# A minibinder on a Reichenbachiella esterase

The surface in question belongs to pimeloyl-ACP methyl ester carboxylesterase from Reichenbachiella. It is built from short helices rich in aromatic and aliphatic side chains, together with loops carrying polar and charged ones.

Target sequence: MSKTPKLYTFSNSIRLEYMAYGYGKKTLICFHGFGQNYQVFEKLATELNGYQVIGINLFFHGKSDRTSGTKYLSHEEWKKILNGFLHELGINNFSVFGYSMGGRYVASTIQSFSDRIDHCFFIAPDGIVKRSAYEFATFPLGSEQLFGFFMRNPKPFFTFLYLIEQTRLFNQWTINFSRSQLRDKGQRMKVYKSWVMLRKFRLSQKTLIKLLNTAPFQSAFIFGKYDNIIQPKRHFHFLSQLKKAKVTILDTGHTKLLNESFSKIADFLSSYQD

The binder has 68 residues and three helices. Starting sequence: LLEYILKYFLAILSPIFYQDVDSFASSDDSSDERKEIAERFVYELESAFGGKDFSKLVEAAIRFLRRR

Backbone model:
Amino acid sequence: MSKTPKLYTFSNSIRLEYMAYGYGKKTLICFHGFGQNYQVFEKLATELNGYQVIGINLFFHGKSDRTSGTKYLSHEEWKKILNGFLHELGINNFSVFGYSMGGRYVASTIQSFSDRIDHCFFIAPDGIVKRSAYEFATFPLGSEQLFGFFMRNPKPFFTFLYLIEQTRLFNQWTINFSRSQLRDKGQRMKVYKSWVMLRKFRLSQKTLIKLLNTAPFQSAFIFGKYDNIIQPKRHFHFLSQLKKAKVTILDTGHTKLLNESFSKIADFLSSYQD
Amino acid sequence: LLEYILKYFLAILSPIFYQDVDSFASSDDSSDERKEIAERFVYELESAFGGKDFSKLVEAAIRFLRRR
Repeated sequence: MSKTPKLYTFSNSIRLEYMAYGYGKKTLICFHGFGQNYQVFEKLATELNGYQVIGINLFFHGKSDRTSGTKYLSHEEWKKILNGFLHELGINNFSVFGYSMGGRYVASTIQSFSDRIDHCFFIAPDGIVKRSAYEFATFPLGSEQLFGFFMRNPKPFFTFLYLIEQTRLFNQWTINFSRSQLRDKGQRMKVYKSWVMLRKFRLSQKTLIKLLNTAPFQSAFIFGKYDNIIQPKRHFHFLSQLKKAKVTILDTGHTKLLNESFSKIADFLSSYQD
Repeated sequence: LLEYILKYFLAILSPIFYQDVDSFASSDDSSDERKEIAERFVYELESAFGGKDFSKLVEAAIRFLRRR
């Protein structure tokens, strides 16, 4: 059994690294969260029967890259890229799974490929509820250029962290942790490129509700009760409008949710093997 | 002007820590306590943005800068 990652090349500037786990005829395509890679899905594959689990490294993660012209990833661009990927792998029908950042990719994928989707899984999905800080940092004119400037020149951030340390509104470990994360330029630039690229890569709640309520496929949402990043309470109004989705809230936080969701995904999929 | 700069810096911190919190989900090197603290920091930052806590943070930072 080869566990060698593969590289799909869409163009000179657009590449997707991926790993296929398992040998089933059914396909589950999985999108990871920020700072992760396809390795997070290996355990999921061990829990599924009859599935090939394909973990895709999203742009700026692993060897996956997108250096081409437009700054923002569009739904039409993702459709073209994923369609070429599916064609190269000989995949017609598939299920999709996304954790956190990966939820943006699930939403885009089901919009473009709804007639080819078997099941759809959103695990603490990003992009459904707007984040006020992120919107402020990326949408006003000039803000994203300033974002890039400070990620390249982080000294003002170290000064800023010193200042907020003096206010005593944040605990010392949190401030020290922030300093450690700003130290690595490669990581700062990955954050910048990823957040700017994804600025427009979402569906409005109205669009997503209509899509999920009229879709031929089954979908599931899994949240953590104590998740402070993707809070279930902030999604309640959206979730209450879904007619065909299974919603599960696990007794856990954001970071443990991914691994704890795997048995729920396996149970969900096994109920449809008849 | 200064208020806008402080608000902007706080807003930029959110995506930095969001990436770290997600990456902690797959890391064996971090304790559960550290993961929870990082997650709480992002929550506190997002909650403070635009609220009374954010206004207090801006006021405190301005006060500190004036003492220099």

All structures and outcomes here come from a structure prediction model, so real binding may differ. Each mutant is made from, and compared with, the best design so far, called the working design. At the outset, the model cannot place the binder on the target with confidence.

## The first two helices and the loop

Q: What does K7R, in the binder's helix 1, do?

A: The ranking is essentially unchanged. Arginine keeps lysine's positive charge, and neither version has a reliable pose from which to read contacts. Lys7 stays.

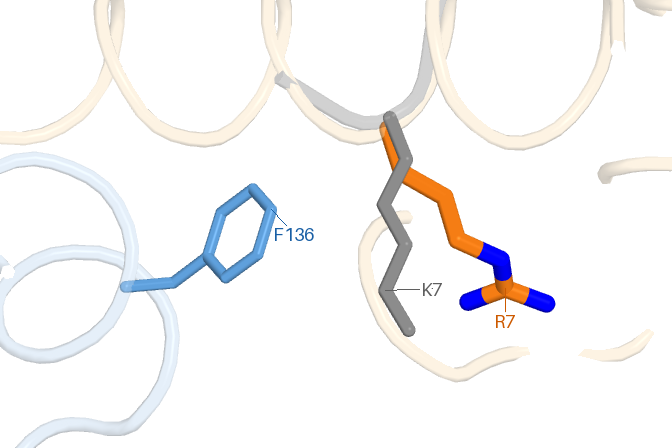
K7R near target Phe136, with the old side chain in gray, the new one in orange and target residues in blue. In every panel, a dashed line is a polar contact in that particular model; the text follows the consensus of the predictions, so the two can differ.

Q: How does F49W, in helix 2, fare?

A: It ranks lower and is dropped. Tryptophan is the bulkier aromatic, but with both poses uncertain, no particular clash can be blamed.

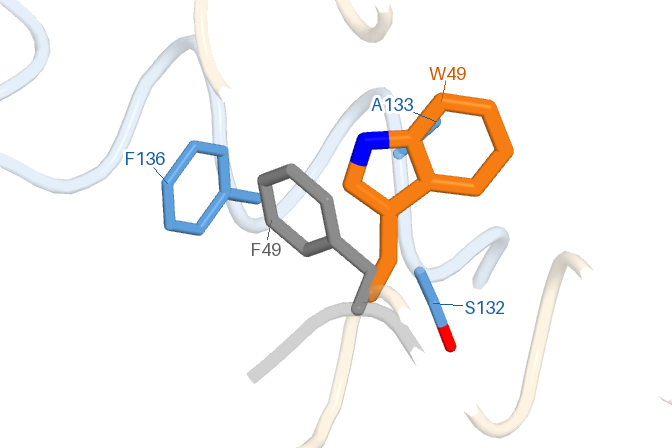
F49W with target Ser132, Ala133 and Phe136, the old binder overlaid on the new pose.

Q: What about D53L, in the loop between helices 2 and 3?

A: There is no clear predicted gain or loss. Trading a charge for a hydrophobic side chain leaves the binder's placement unresolved, and Asp53 remains.

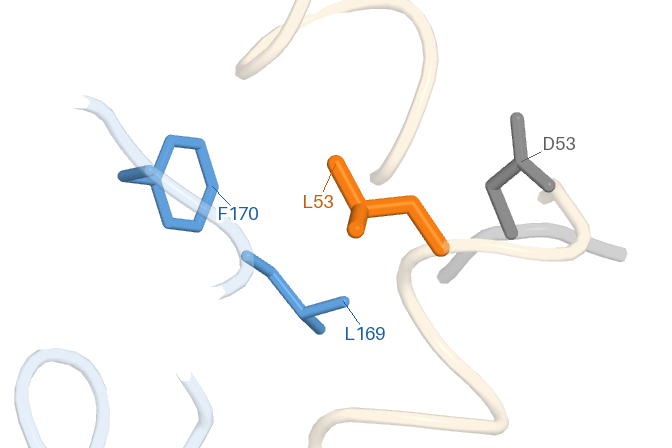
D53L with target Leu169 and Phe170.

Q: What follows from Y8Q/I37A, in helices 1 and 2?

A: Predicted affinity is higher, and a confident pose appears. Binder Gln8 lies against target Phe136, Ala137 and Ser143, and hydrogen-bonds to the backbone of the latter two. Its slender, flexible amide may suit this spot better than a tyrosine ring. Binder Ala37 makes no lasting contact, though it could act through the binder's fold, so neither mutation can take sole credit. This becomes the working design.

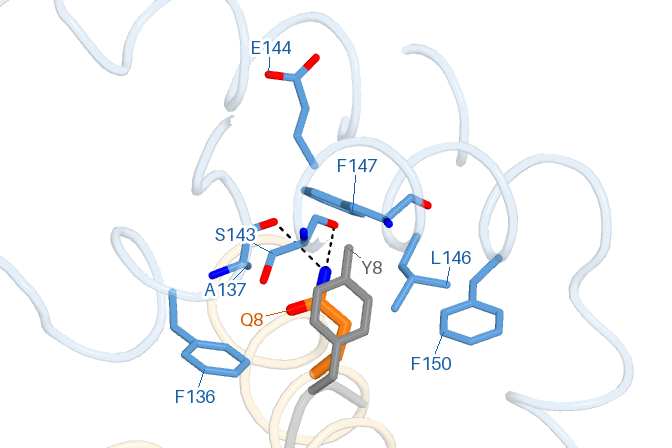
Y8Q with target Phe136, Ala137, Ser143, Leu146, Phe147 and Phe150.

## Helix 1 and the target's helices

Q: How does Y4N/I16F, both in helix 1, compare?

A: The modelled interaction gets weaker, and the pose becomes uncertain. Binder Tyr4 rests on target Phe136 and Leu146 while hydrogen-bonding to Ser143, and binder Ile16 sits against target Met151, Phe157 and Leu182. Asparagine may be too short for the first role, or phenylalanine too bulky for the second. Neither is kept.

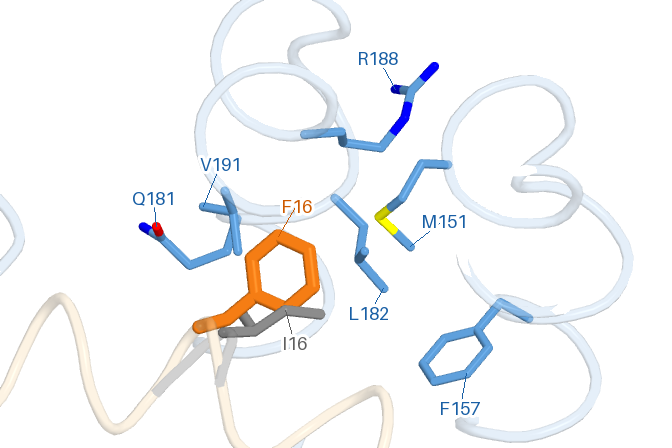
I16F with target Met151, Phe157, Gln181, Leu182 and Val191.

Q: What happens with L10A, in the same helix?

A: This mutant ranks lower. Binder Leu10 packs against target Phe160, which alanine's methyl group only grazes. Binder Phe41 picks up target Ile175, but that apparently does not make up for the lost hydrophobic cover. Leu10 stays.

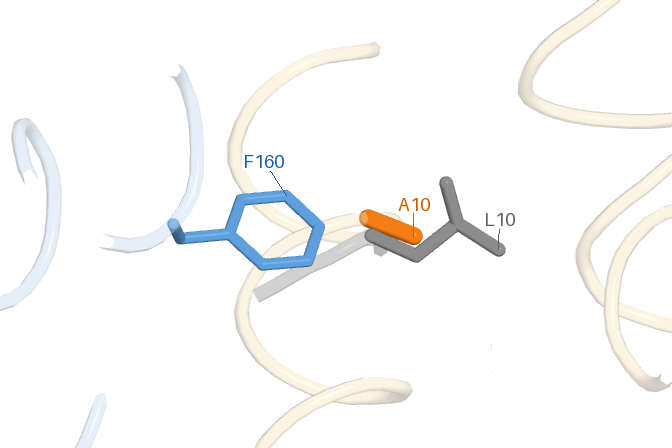
L10A with target Phe160.

## Charged and hydrophobic patches

Q: What is the effect of E39Q/E46K, both in helix 2?

A: The predicted loss is large, and no dependable pose remains. In the working design, binder Glu46 forms a salt bridge with target Arg131. Binder Glu39 touches target Asn228, Ile229 and His254 and hydrogen-bonds to the backbone of Asn228 and His254, although it lies near the like charge of Asp227. A lysine facing Arg131 would turn attraction into repulsion, a plausible cause that the pair cannot isolate. Both glutamates stay.

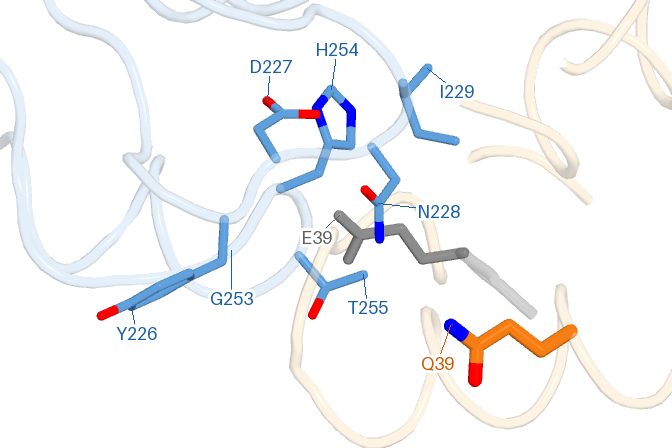
E39Q with target Asp227, Asn228, Ile229 and His254, the mutant overlaid on the earlier design's pose.

Q: And F9K/F64E, in helices 1 and 3?

A: It ranks far lower, with no trustworthy pose. Binder Phe9 nestles among target Phe150, Pro156, Phe157 and Phe160, while binder Phe64 covers target Tyr162 and Leu163. Burying a charge against either oily patch would be costly, and either or both may be responsible. The pair is discarded.

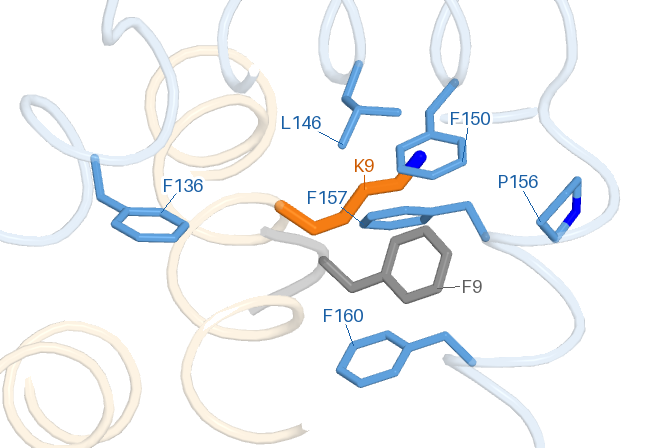
F9K with target Phe150, Pro156, Phe157 and Phe160, the mutant overlaid on the earlier design's pose.

Q: Where does I5Q/E39K, in helices 1 and 2, land?

A: Predicted affinity is much lower, and the model no longer settles on a pose. Binder Ile5 has no persistent target contact, but might support the binder's own fold. At position 39, lysine cannot accept hydrogen bonds from the target's backbone as glutamate can, and it brings a positive charge toward target Lys256. Either mutation could matter, and neither is carried forward.

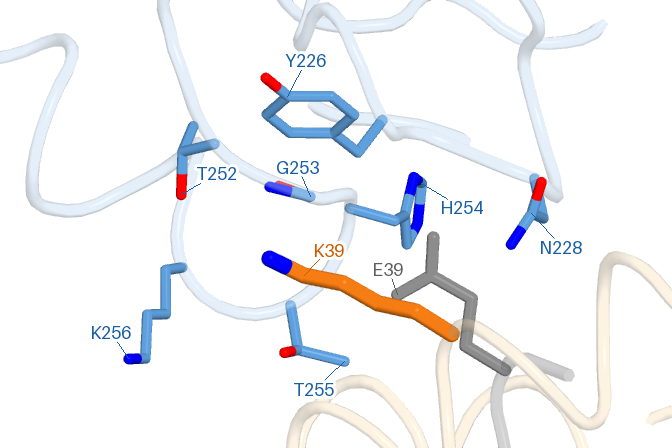
E39K with target Asn228, His254, Thr255 and Lys256, the mutant overlaid on the earlier design's pose.

## Beside the target's loops

Q: What does Q19G, in helix 1, change?

A: The ranking holds about level. Binder Gln19 leans on target Phe34, and glycine keeps only a faint touch, so that packing seems to count for little in this design. Gln19 is retained.

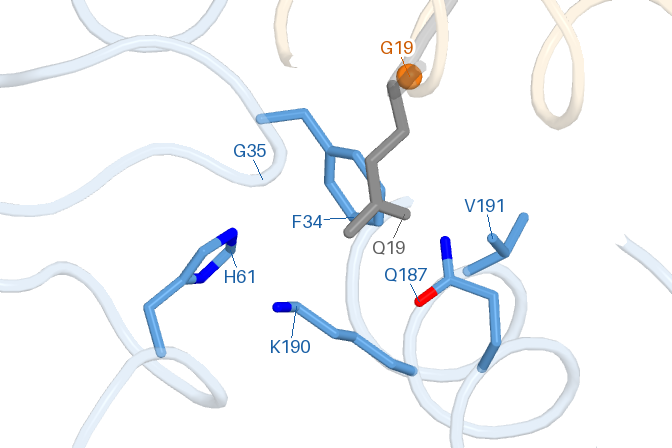
Q19G with target Phe34, Gly35, Gln187, Lys190 and Val191.

Q: How does the loop mutation D53A fare?

A: Predicted affinity hardly moves. Aspartate and alanine alike just brush target Leu169, which suggests a peripheral position. Binder Glu39 adds a contact with target Thr255 to no evident benefit, and the working design stands.

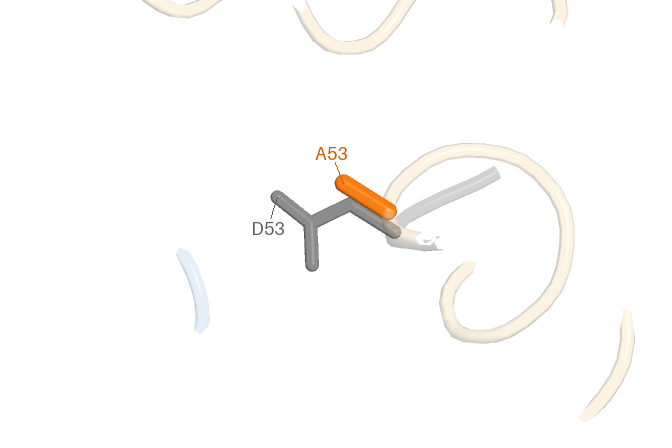
D53A, with no target residue close enough to be drawn.

Q: What comes of E39P/L45F, both in helix 2?

A: It ranks about the same and is not adopted. Binder Pro39 gives up glutamate's hydrogen bonds and only skims target Asn228, while position 45 scarcely reaches target Phe170 with either side chain. Other contacts shift: binder Ser14 gains target Ala133, Ile16 trades target Met151 for Gln181, Tyr18 bonds to the backbone of target Met101, and Asp20 loses its packing on target Phe177 and Gln181.

Glu39 thus appears dispensable, at least in this pairing. Its lost hydrogen bonds are therefore a doubtful explanation for the earlier drops with E39Q/E46K and E39K's pairing with I5Q.

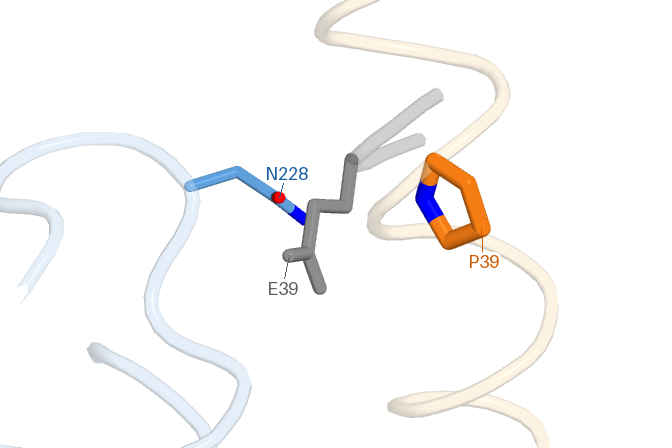
E39P with target Asn228, the old binder overlaid on the new pose.

## The aromatic face under helices 1 and 3

Q: What does F9L, in helix 1, do?

A: The result is a predicted loss, and the pose turns uncertain. Leucine is hydrophobic too, but lacks the broad ring that binder Phe9 sets among target Phe150, Pro156, Phe157 and Phe160. This single mutation suggests that the site needs size or aromatic shape as well as hydrophobicity. Phe9 stays.

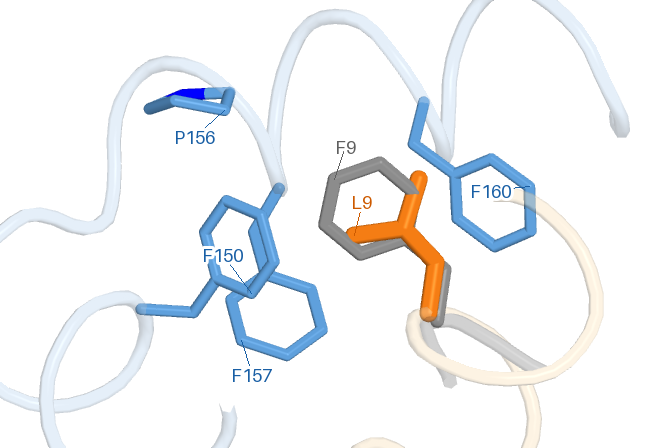
F9L with target Phe150, Pro156, Phe157 and Phe160.

Q: How about I16V/F17S, further along that helix?

A: The modelled interaction gets much weaker, leaving no reliable pose. Valine shortens the side chain that meets target Met151, Phe157 and Leu182, and serine removes the ring that lies on target Phe177 and Ser178. Lost hydrophobic packing is the likely cause, though each mutation's share is unknown. Both are dropped.

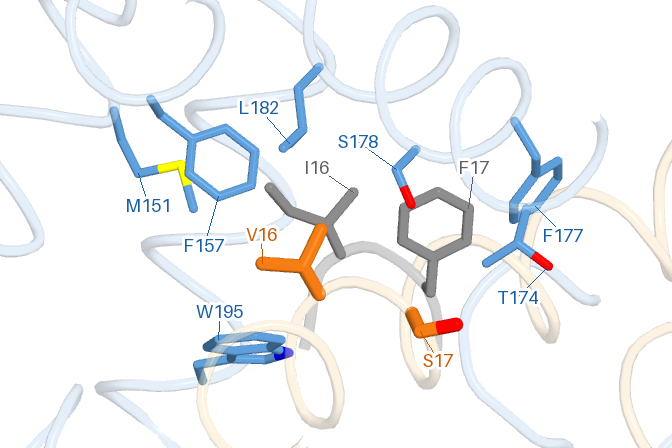
I16V/F17S with target Met151, Phe157, Thr174, Phe177, Ser178 and Leu182.

Q: What happens with P15L, also in helix 1?

A: It ranks far higher and becomes the working design. Binder Leu15 keeps proline's packing on target Phe147 and Trp195, as well as the hydrogen bond from its own backbone to Trp195, and also reaches Tyr134. Leucine probably fills this aromatic pocket more fully, and it restores a backbone NH that may steady the helix.

Elsewhere, binder Asp53 and Leu57 gain packing on target Leu169 and Thr167, respectively. Binder Gln8 loses its packing on target Ser143, and Ala11 loses target Phe136 and Ala137.

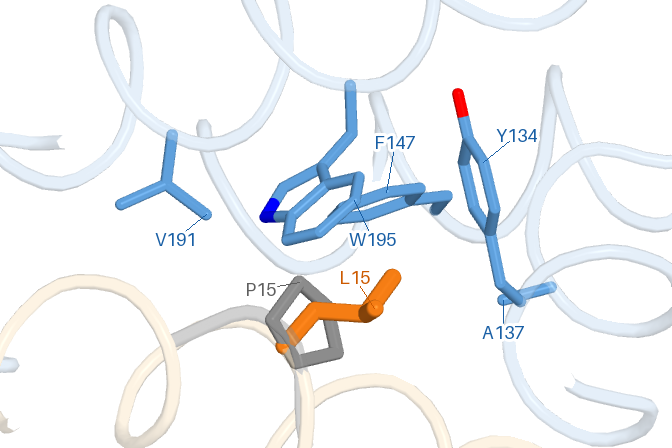
P15L with target Tyr134, Ala137, Phe147, Val191 and Trp195.

Q: What does Q19G do in this working design?

A: This time predicted affinity is lower. Binder Gln19 now packs on target Val191 as well as Phe34, whereas glycine hardly meets Phe34. Binder Leu15 also loses its hydrogen bond to target Trp195, Tyr18 loses target Phe34 and Gln8 loses target Phe150. New contacts from binder Ala11 to target Ala137 and Leu57 to target Phe160 do not compensate. A side chain seems to matter more here once Leu15 is in place, so Gln19 stays.

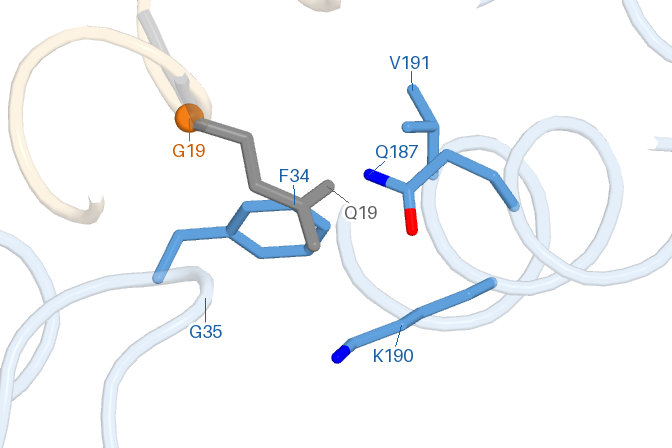
Q19G with target Phe34, Gly35, Gln187, Lys190 and Val191.

Q: How does K7R/L57I, in helices 1 and 3, compare?

A: It brings a predicted gain, and both mutations are kept. Binder Arg7 lies on target Phe136, as lysine does. Binder Ile57 keeps target Ile164 and Leu169 but exchanges Thr167 for Phe170, a more hydrophobic partner that may suit its branched shape. Meanwhile binder Gln8 loses target Leu146 and Phe150, and Ser26 loses target Gln36. K7R alone made no difference earlier, but that design had no settled pose, so the credit cannot be assigned to L57I.

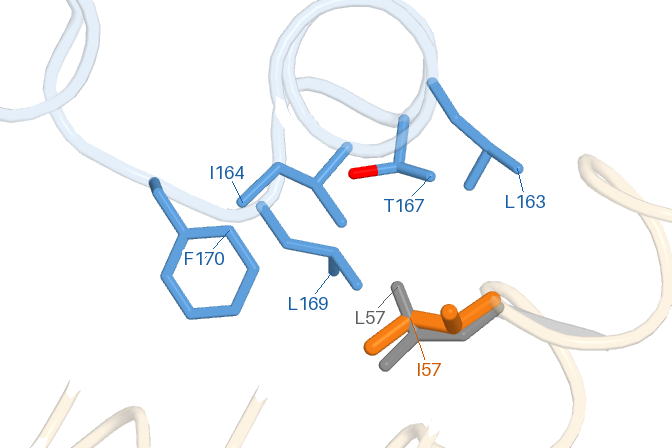
L57I with target Leu163, Ile164, Thr167, Leu169 and Phe170.

## The whole interface

This last mutant is the best overall. It carries K7R/Y8Q/P15L/I37A/L57I, ranks far higher than the start and has a confident predicted interface.

Final sequence: LLEYILRQFLAILSLIFYQDVDSFASSDDSSDERKEAAERFVYELESAFGGKDFSKIVEAAIRFLRRR

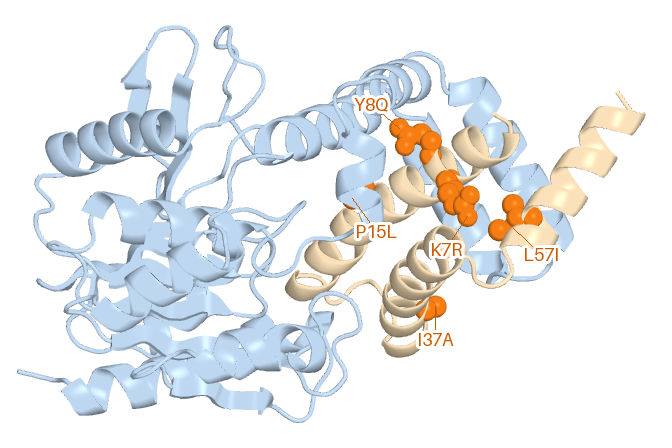
The final complex, with the target in pale blue, the binder in pale orange and side chains that differ from the start as orange spheres.

The predictions favor a binder whose first helix lays well-fitted hydrophobic side chains on the target's aromatic face. Single mutations give the clearest evidence: phenylalanine at binder position 9 for the cluster around target Phe157, leucine at 10 for Phe160, and leucine at 15 for Tyr134, Phe147 and Trp195. Once Leu15 is present, glutamine at 19 is preferred to glycine beside target Phe34.

Paired mutations give softer support to binder Tyr4 and Gln8 for hydrogen bonds around target Ser143, Phe17 against target Phe177, and Glu46 opposite target Arg131. The same holds for Ile57 and Phe64 on the target's hydrophobic stretch from Thr159 to Phe170. Binder Tyr18 and Asp22 both hydrogen-bond to target Ser100 in the final model, but neither is tested. Position 53 appears tolerant, and Glu39 is replaceable in at least one pairing.

The predictions argue against shrinking the hydrophobic anchors, putting proline at binder position 15 or enlarging Phe49 to tryptophan. Less conclusively, they also disfavor charges on the oily patches and a positive side chain facing target Arg131.